User: How does this nanobody sit on its target, a bacterial putative ATP-dependent zinc protease domain-containing protein?

Target: MKILKQPPKTTIGWREWATLPELGIDLIKTKVDTGARTSALHAFALNPFTENGKNKIRFDIHPFQHNTDKVITCTADVIDIRWITDSGGHSEQRYVIKTPLTLAGITWPIEVTLTERDTMLFRMLLGRSAIRRRYIVDPARSFITKKGKV

Starting nanobody: QVQLVESGGGSVQAGGSLRLSCAASGQTLSNYNVGWFRQAPGKEREGVAALYQILGMTYYADSVKGRFTVSLDNAKNTVYLQMNSLKPEDTALYYCAAWDLGSPRARPSSGGSYWGQGTQVTVSA

The two are predicted to dock like this:
């Protein structure tokens, strides 16, 4: 489908608040990671299952930085298992989910790898596939957009 | 407990084929994710192919897609790796692994994972 006019891209900072509505996460701090193609979400207690012929995974997340008291249990579609190399050079197979992201008023489905690296300063990293064609990243600014409301 | 024994390794000319087998005893492999890993000298161990049985999904490393096929024979409790169109860069020690379905990672970890001793595959130019 051809679109004759593209909307202007939205400027975001190098870190922003976002929503993952189907995961029940109203607010999560994200960091833009242009070194990665696919976004990453820190998750634990991974439990894959099938439901009505669909591949799914149940998992837990800590939605707040530096806080392990709050746990949200999430369910998402598993679309792939990929070999992912992180910025530290570590490689592993990871489950890949597909779930909507709301960022700066735009909601659309993204692919997200699930990782257990508990040393992440951010619970979620936004890869190039989540930001290209929709956003321009200003590396000098933080939290310049309003978080998406659900 | 699960014991895993690999076989079928050996030397082959480039372009050739080998079939690796991994026979399991102690428990059925249907209770596990199962797969093949390899380690070449001076390199880190890498995932080659795996069956994620609850999801019914199969993983292949990009370097082996279209050439290698992983399968499981439940009746024989044996996982296979059919390796076709072999290249010198496929030379490595190949390991079979089985790990719990509820693992927090999509790969073997220290707990609830079982490994074979490995079988050598050498592909000459």

Model: All structures and binding outcomes here come from computation, not measurement. Numbering is sequential along each chain.

The nanobody lies against target strands. Its CDR2 covers a largely hydrophobic patch including Pro48, Phe49, Val78, Ile81 and Tyr95. In CDR3, Arg105 and Arg107 form salt bridges with target Glu116 and Glu92, respectively.

User: What happens with binder Gly102 to Asn?

Model: The glycine grazes target Leu46. Predicted affinity holds about level, so the baseline stays. Asparagine only brushes Leu46 and Asn47, apparently adding little.

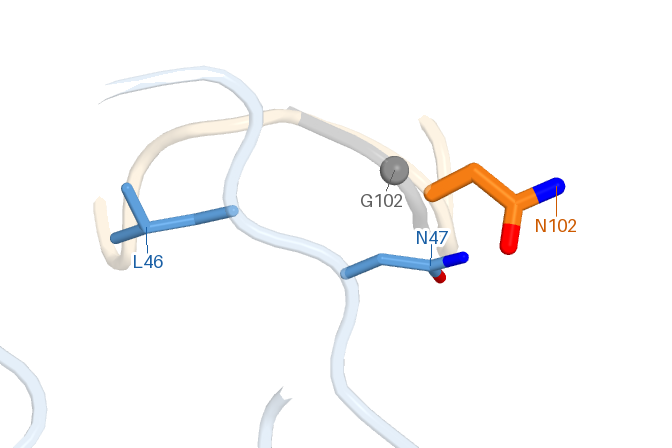
Gly102 to Asn near Leu46 and Asn47, with the old side chain gray, the new orange and target residues blue. These views use one predicted model apiece and draw its polar contacts as dashes; the text follows the consensus of the predictions, so the two can differ.

User: And Leu55 to Asn with Tyr59 to Thr?

Model: Leu55 packs against target Pro48, Asn55, Val78 and Tyr95, with a backbone hydrogen bond to Asn55; Tyr59 rests on Trp83 and Gln93. Predicted affinity falls sharply, and no reliable pose emerges. Both mutations probably sacrifice hydrophobic packing.

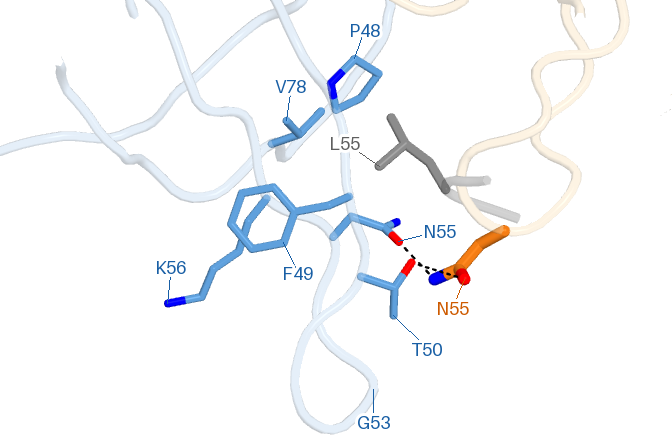
Leu55 to Asn among target Pro48, Asn55 and Val78.

User: What about Ile54 to Leu with Gly102 to Asn?

Model: Ile54 touches target Phe49, while Gly102 skims Leu46. Predicted affinity rises, making this the baseline. Leu54 meets Pro48, Asn102 brushes Asn47 and Pro48, and binder Ser103 gains a backbone hydrogen bond to Tyr95. Since Asn102 alone changes little, the leucine or the combination seems responsible.

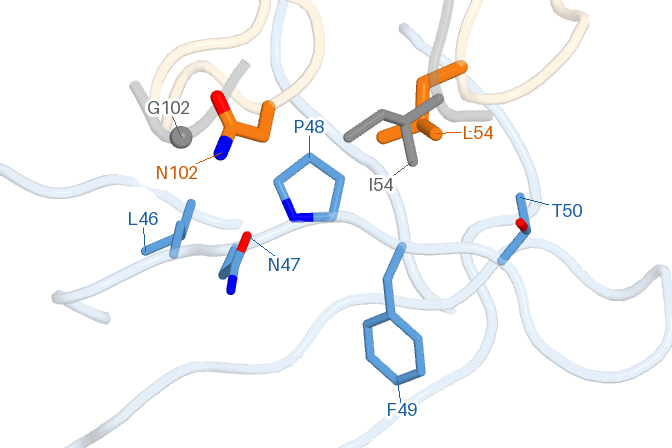
Ile54 to Leu and Gly102 to Asn beside target Asn47, Pro48 and Phe49.

User: Pro104 to Met with Arg105 to Phe?

Model: Pro104 lies against target Leu46, and Arg105 now bridges both Glu92 and Glu116. The pair brings a steep fall in predicted affinity and no dependable pose. This round cannot separate losing proline's rigidity from losing the charge.

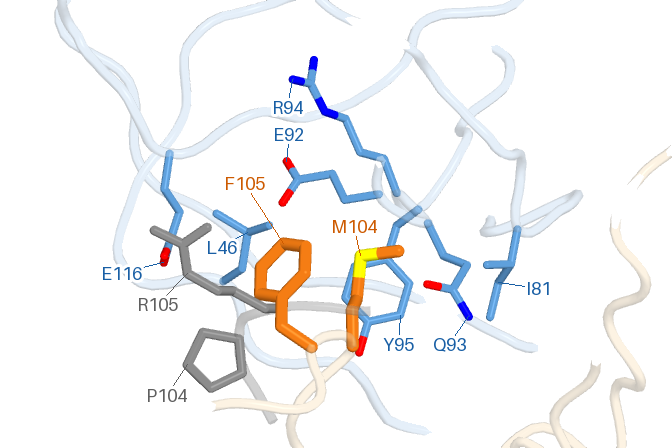
Pro104 to Met and Arg105 to Phe, overlaid on the earlier pose near target Leu46, Glu92 and Glu116.

User: Met57 to Asp with Arg105 to Glu?

Model: Met57 spans target Asn55 and Val78 through Ile81; Arg105 pairs with the two glutamates. Predicted affinity falls far, leaving the pose uncertain. The new acids could be repelled by target Asp80, Glu92 and Glu116.

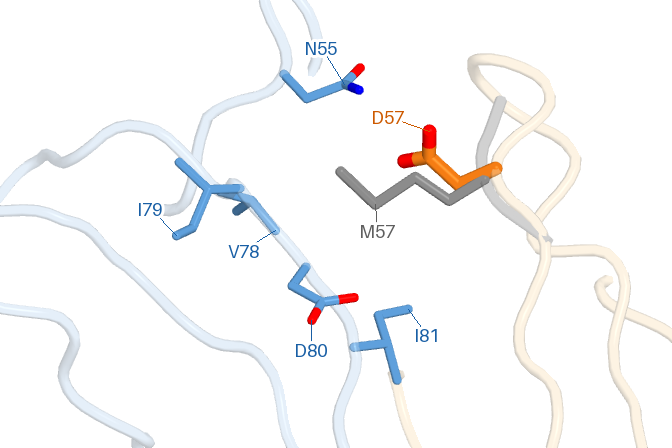
Met57 to Asp, overlaid on the earlier pose near target Val78, Asp80 and Ile81.

User: And Arg105 to Phe alone?

Model: This removes the arginine's bridges to target Glu92 and Glu116. Predicted affinity rises greatly, giving a new baseline. Phe105 packs against Trp83, Glu92 and Gln93, suggesting that an aromatic ring gains more here than exposed salt bridges do. Binder Asn102 replaces Ser103 in hydrogen bonding to Tyr95, Pro104 reaches Gln93, Leu55 adds Phe49, and Ala106 loses its contacts. The result also implicates Met104 in the earlier paired loss.

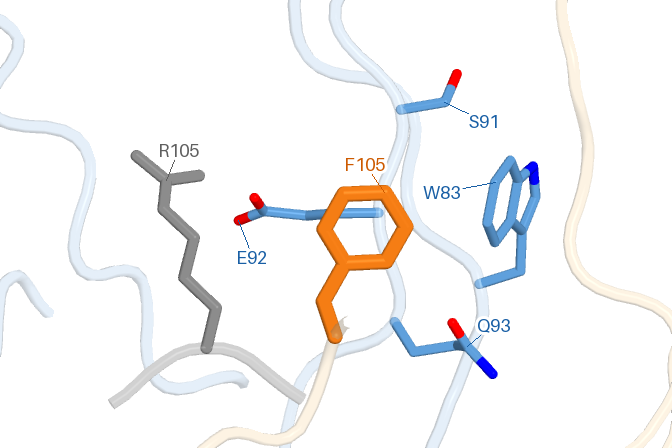
Arg105 to Phe near target Trp83, Glu92 and Gln93, with the old binder overlaid on the new pose.

User: Leu54 back to Ile, with Ala106 to Pro?

Model: Leu54 now makes a backbone hydrogen bond to target Thr50; Ala106 has no stable partner. Up goes predicted affinity, and both mutations enter the baseline. Ile54 packs on Pro48, and binder framework residue Phe37 gains Gln93. Pro106 makes no lasting contact but may stiffen CDR3, though neither mutation can be credited separately.

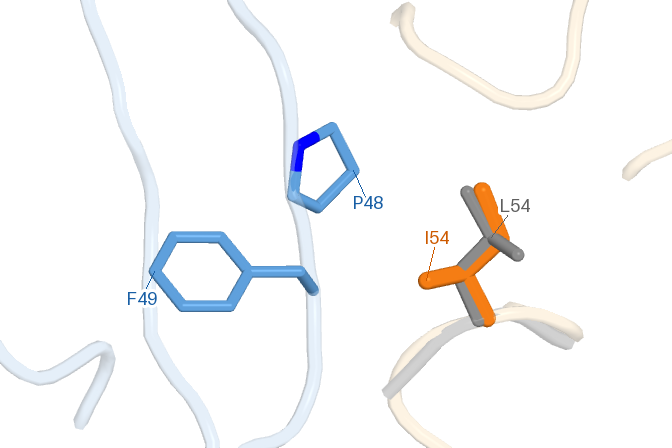
Leu54 to Ile beside target Pro48 and Phe49.

User: Tyr52 to Val with Met57 to Trp?

Model: Tyr52 leans on target Ile81, and Met57 covers Asn55, Val78, Asp80 and Ile81. Predicted affinity falls heavily, with no trustworthy pose. Valine may leave a gap, and tryptophan may crowd a surface that flexible methionine follows.

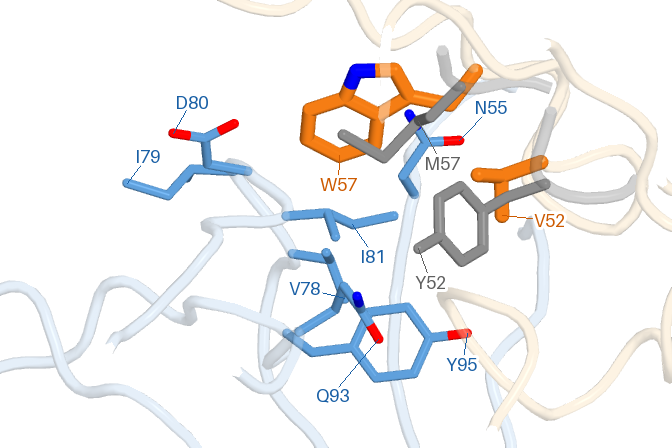
Met57 to Trp and Tyr52 to Val around target Val78, Asp80 and Ile81.

User: Tyr52 to Phe with Pro104 to Thr?

Model: Tyr52 contacts target Ile81; Pro104 now lies along Gln93, Arg94 and Tyr95. There is a large fall in predicted affinity. Both replacements keep those partners, and Thr104 adds Ile81 and a hydrogen bond to Gln93's backbone. However, binder Phe37 and Phe105 lose Gln93, perhaps because the loop shifts without proline.

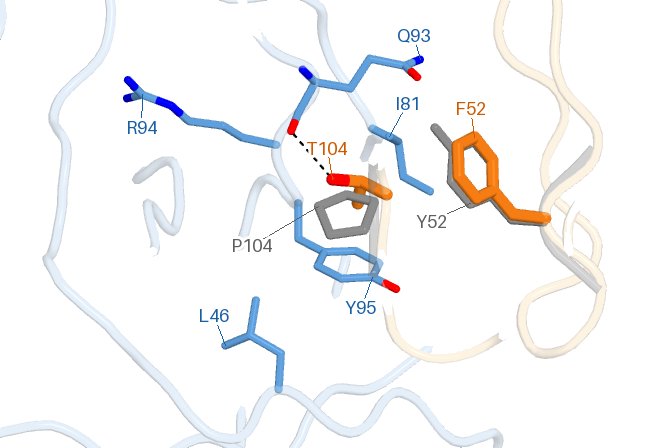
Pro104 to Thr and Tyr52 to Phe near target Ile81, Gln93 and Tyr95.

User: Ala50 to Glu with Tyr59 to Pro?

Model: Ala50 just reaches target Gln93, while Tyr59 covers Trp83 and Gln93. Predicted affinity falls. Glu50 hydrogen bonds to Gln93, but Pro59 merely grazes Ile81, and binder Met57 loses Asn55 and Val78. The lost packing seemingly outweighs the new bond.

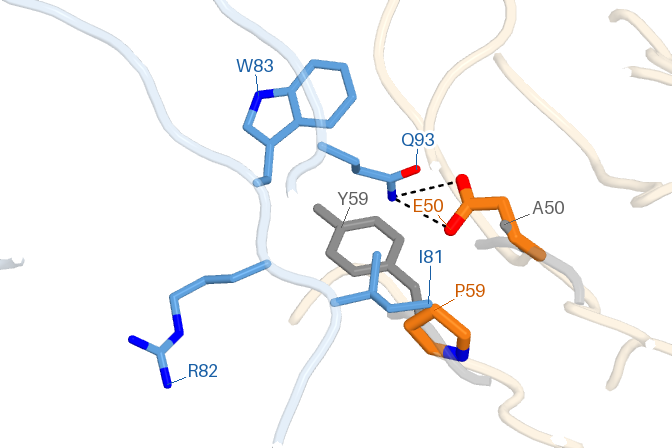
Tyr59 to Pro and Ala50 to Glu near target Ile81, Trp83 and Gln93.

User: Tyr59 to Trp with Ser103 to Pro?

Model: Tyr59 sits on target Trp83 and Gln93, and Ser103 lightly touches Tyr95. Together the mutations make predicted affinity fall steeply. Trp59 keeps only Trp83, Pro103 skims Leu46, and binder Phe105 loses Trp83. Despite new hydrogen bonds elsewhere, the bigger ring or the added proline may displace Phe105.

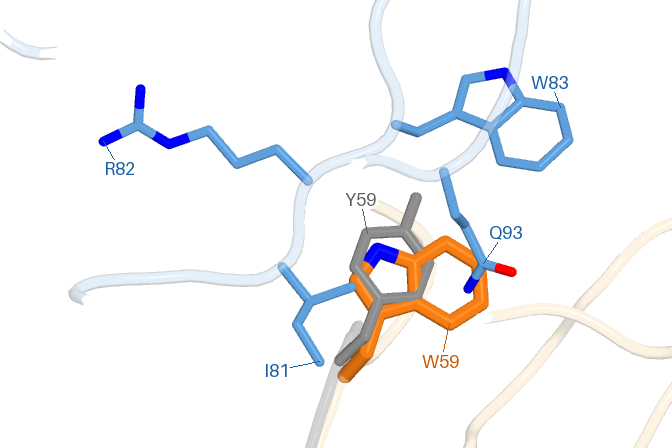
Tyr59 to Trp beside target Trp83 and Gln93.

User: Leu55 to Ser with Pro104 to Asn?

Model: Leu55 nestles among target Pro48, Phe49, Asn55, Val78 and Tyr95; Pro104 lines Gln93 through Tyr95. Predicted affinity falls a long way, and the pose is unresolved. Serine probably underfills the hydrophobic patch, while asparagine may loosen CDR3.

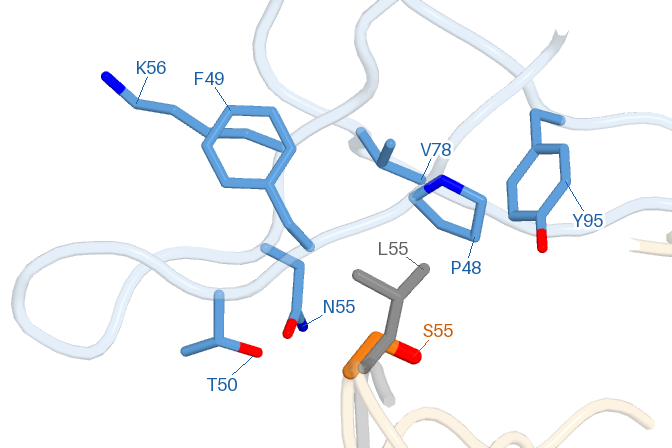
Leu55 to Ser among target Pro48, Phe49, Val78 and Tyr95.

User: Tyr52 to Gln with Pro104 to Asp?

Model: The tyrosine meets target Ile81, and the proline meets Gln93 through Tyr95. The fall in predicted affinity is large. Gln52 keeps Ile81 and hydrogen bonds to Tyr95, but Asp104 gives up proline's packing and approaches Glu116, where like charges probably repel.

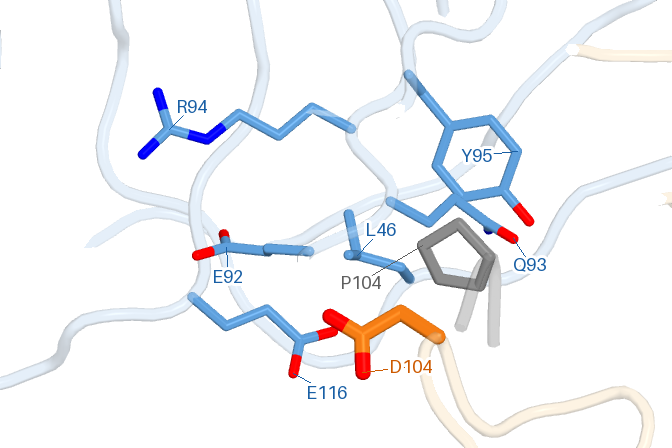
Pro104 to Asp near target Gln93, Tyr95 and Glu116.

User: Leu55 to Tyr with Pro104 to Tyr?

Model: Both originals touch target Tyr95, Leu55 from the Pro48 side and Pro104 alongside Gln93 and Arg94. Predicted affinity falls markedly, without a credible pose. Either ring may fit poorly in such close quarters.

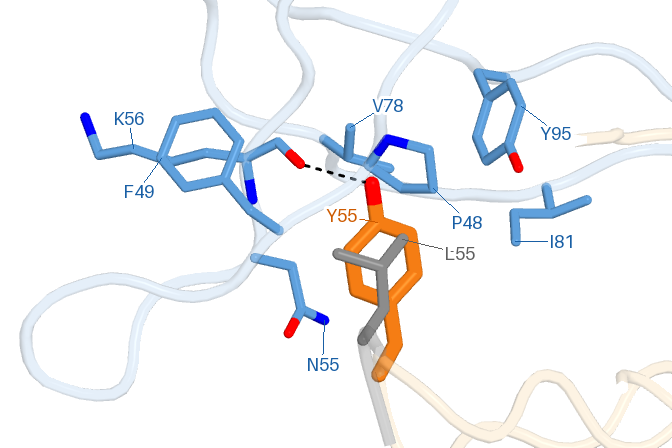
Leu55 to Tyr among target Pro48, Val78 and Tyr95.

User: Pro104 to Arg with Phe105 to Leu?

Model: These neighbors cover target Trp83 and Glu92 through Tyr95. Predicted affinity falls substantially, and no clear pose remains. Arginine lacks proline's backbone constraint and leucine lacks a flat ring; either could matter.

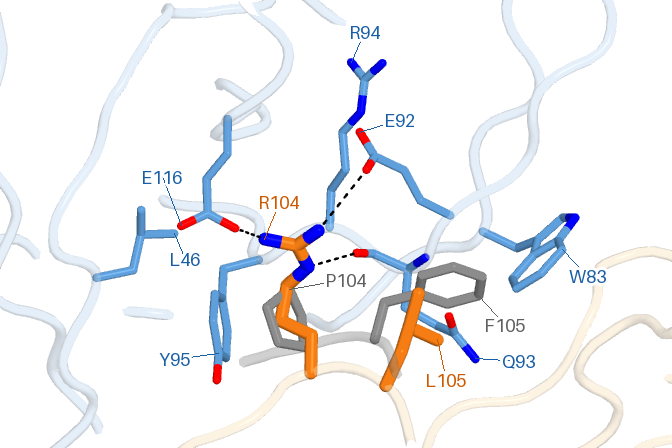
Pro104 to Arg and Phe105 to Leu near target Trp83, Glu92 and Gln93.

User: Asn102 to Lys with Pro104 to Ile?

Model: Asn102 touches target Leu46 and Pro48 and makes a backbone hydrogen bond to Tyr95; Pro104 follows Gln93 through Tyr95. Predicted affinity falls considerably. Lys102 trades those contacts for packing and a hydrogen bond with Asn47. Ile104 retains proline's partners and adds Ile81, so the likelier costs are the lost Tyr95 bond or altered loop shape.

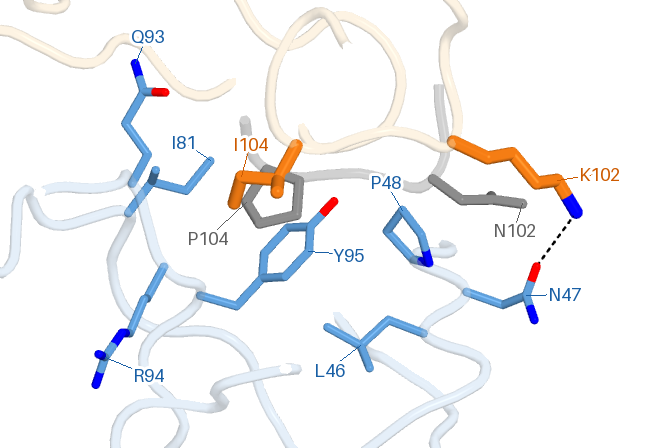
Pro104 to Ile and Asn102 to Lys near target Asn47, Ile81 and Tyr95.

User: Which design comes out best, and what does this target want?

Model: The best carries Gly102 to Asn, Arg105 to Phe and Ala106 to Pro, with Ile54 restored. Its modelled interface is confident, and its predicted affinity is far above the start.

Final nanobody: QVQLVESGGGSVQAGGSLRLSCAASGQTLSNYNVGWFRQAPGKEREGVAALYQILGMTYYADSVKGRFTVSLDNAKNTVYLQMNSLKPEDTALYYCAAWDLNSPFPRPSSGGSYWGQGTQVTVSA

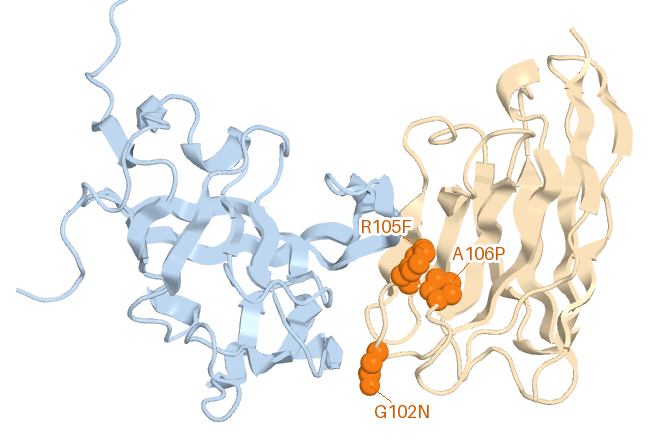
The final complex, target pale blue and binder pale orange, with side chains that differ from the start as orange spheres.

The predictions favor close, largely hydrophobic packing. In CDR2, that means Leu55 among target Pro48, Phe49, Val78 and Tyr95, Ile or Leu at 54, flexible Met57 across Val78 and Ile81, and tyrosines at 52 and 59 against Ile81 and Trp83, respectively. In CDR3, they favor Asn102 by Tyr95, rigid Pro104 along Gln93 through Tyr95 and, most clearly, aromatic Phe105 against Trp83, with Pro106 behind it and Arg107 pairing with Glu92 and Glu116.

They disfavor replacing Pro104, resizing the CDR2 anchors, placing acids near the target's acids, and trading packing for hydrogen bonds. Those warnings come from paired mutations, so individual blame mostly remains uncertain.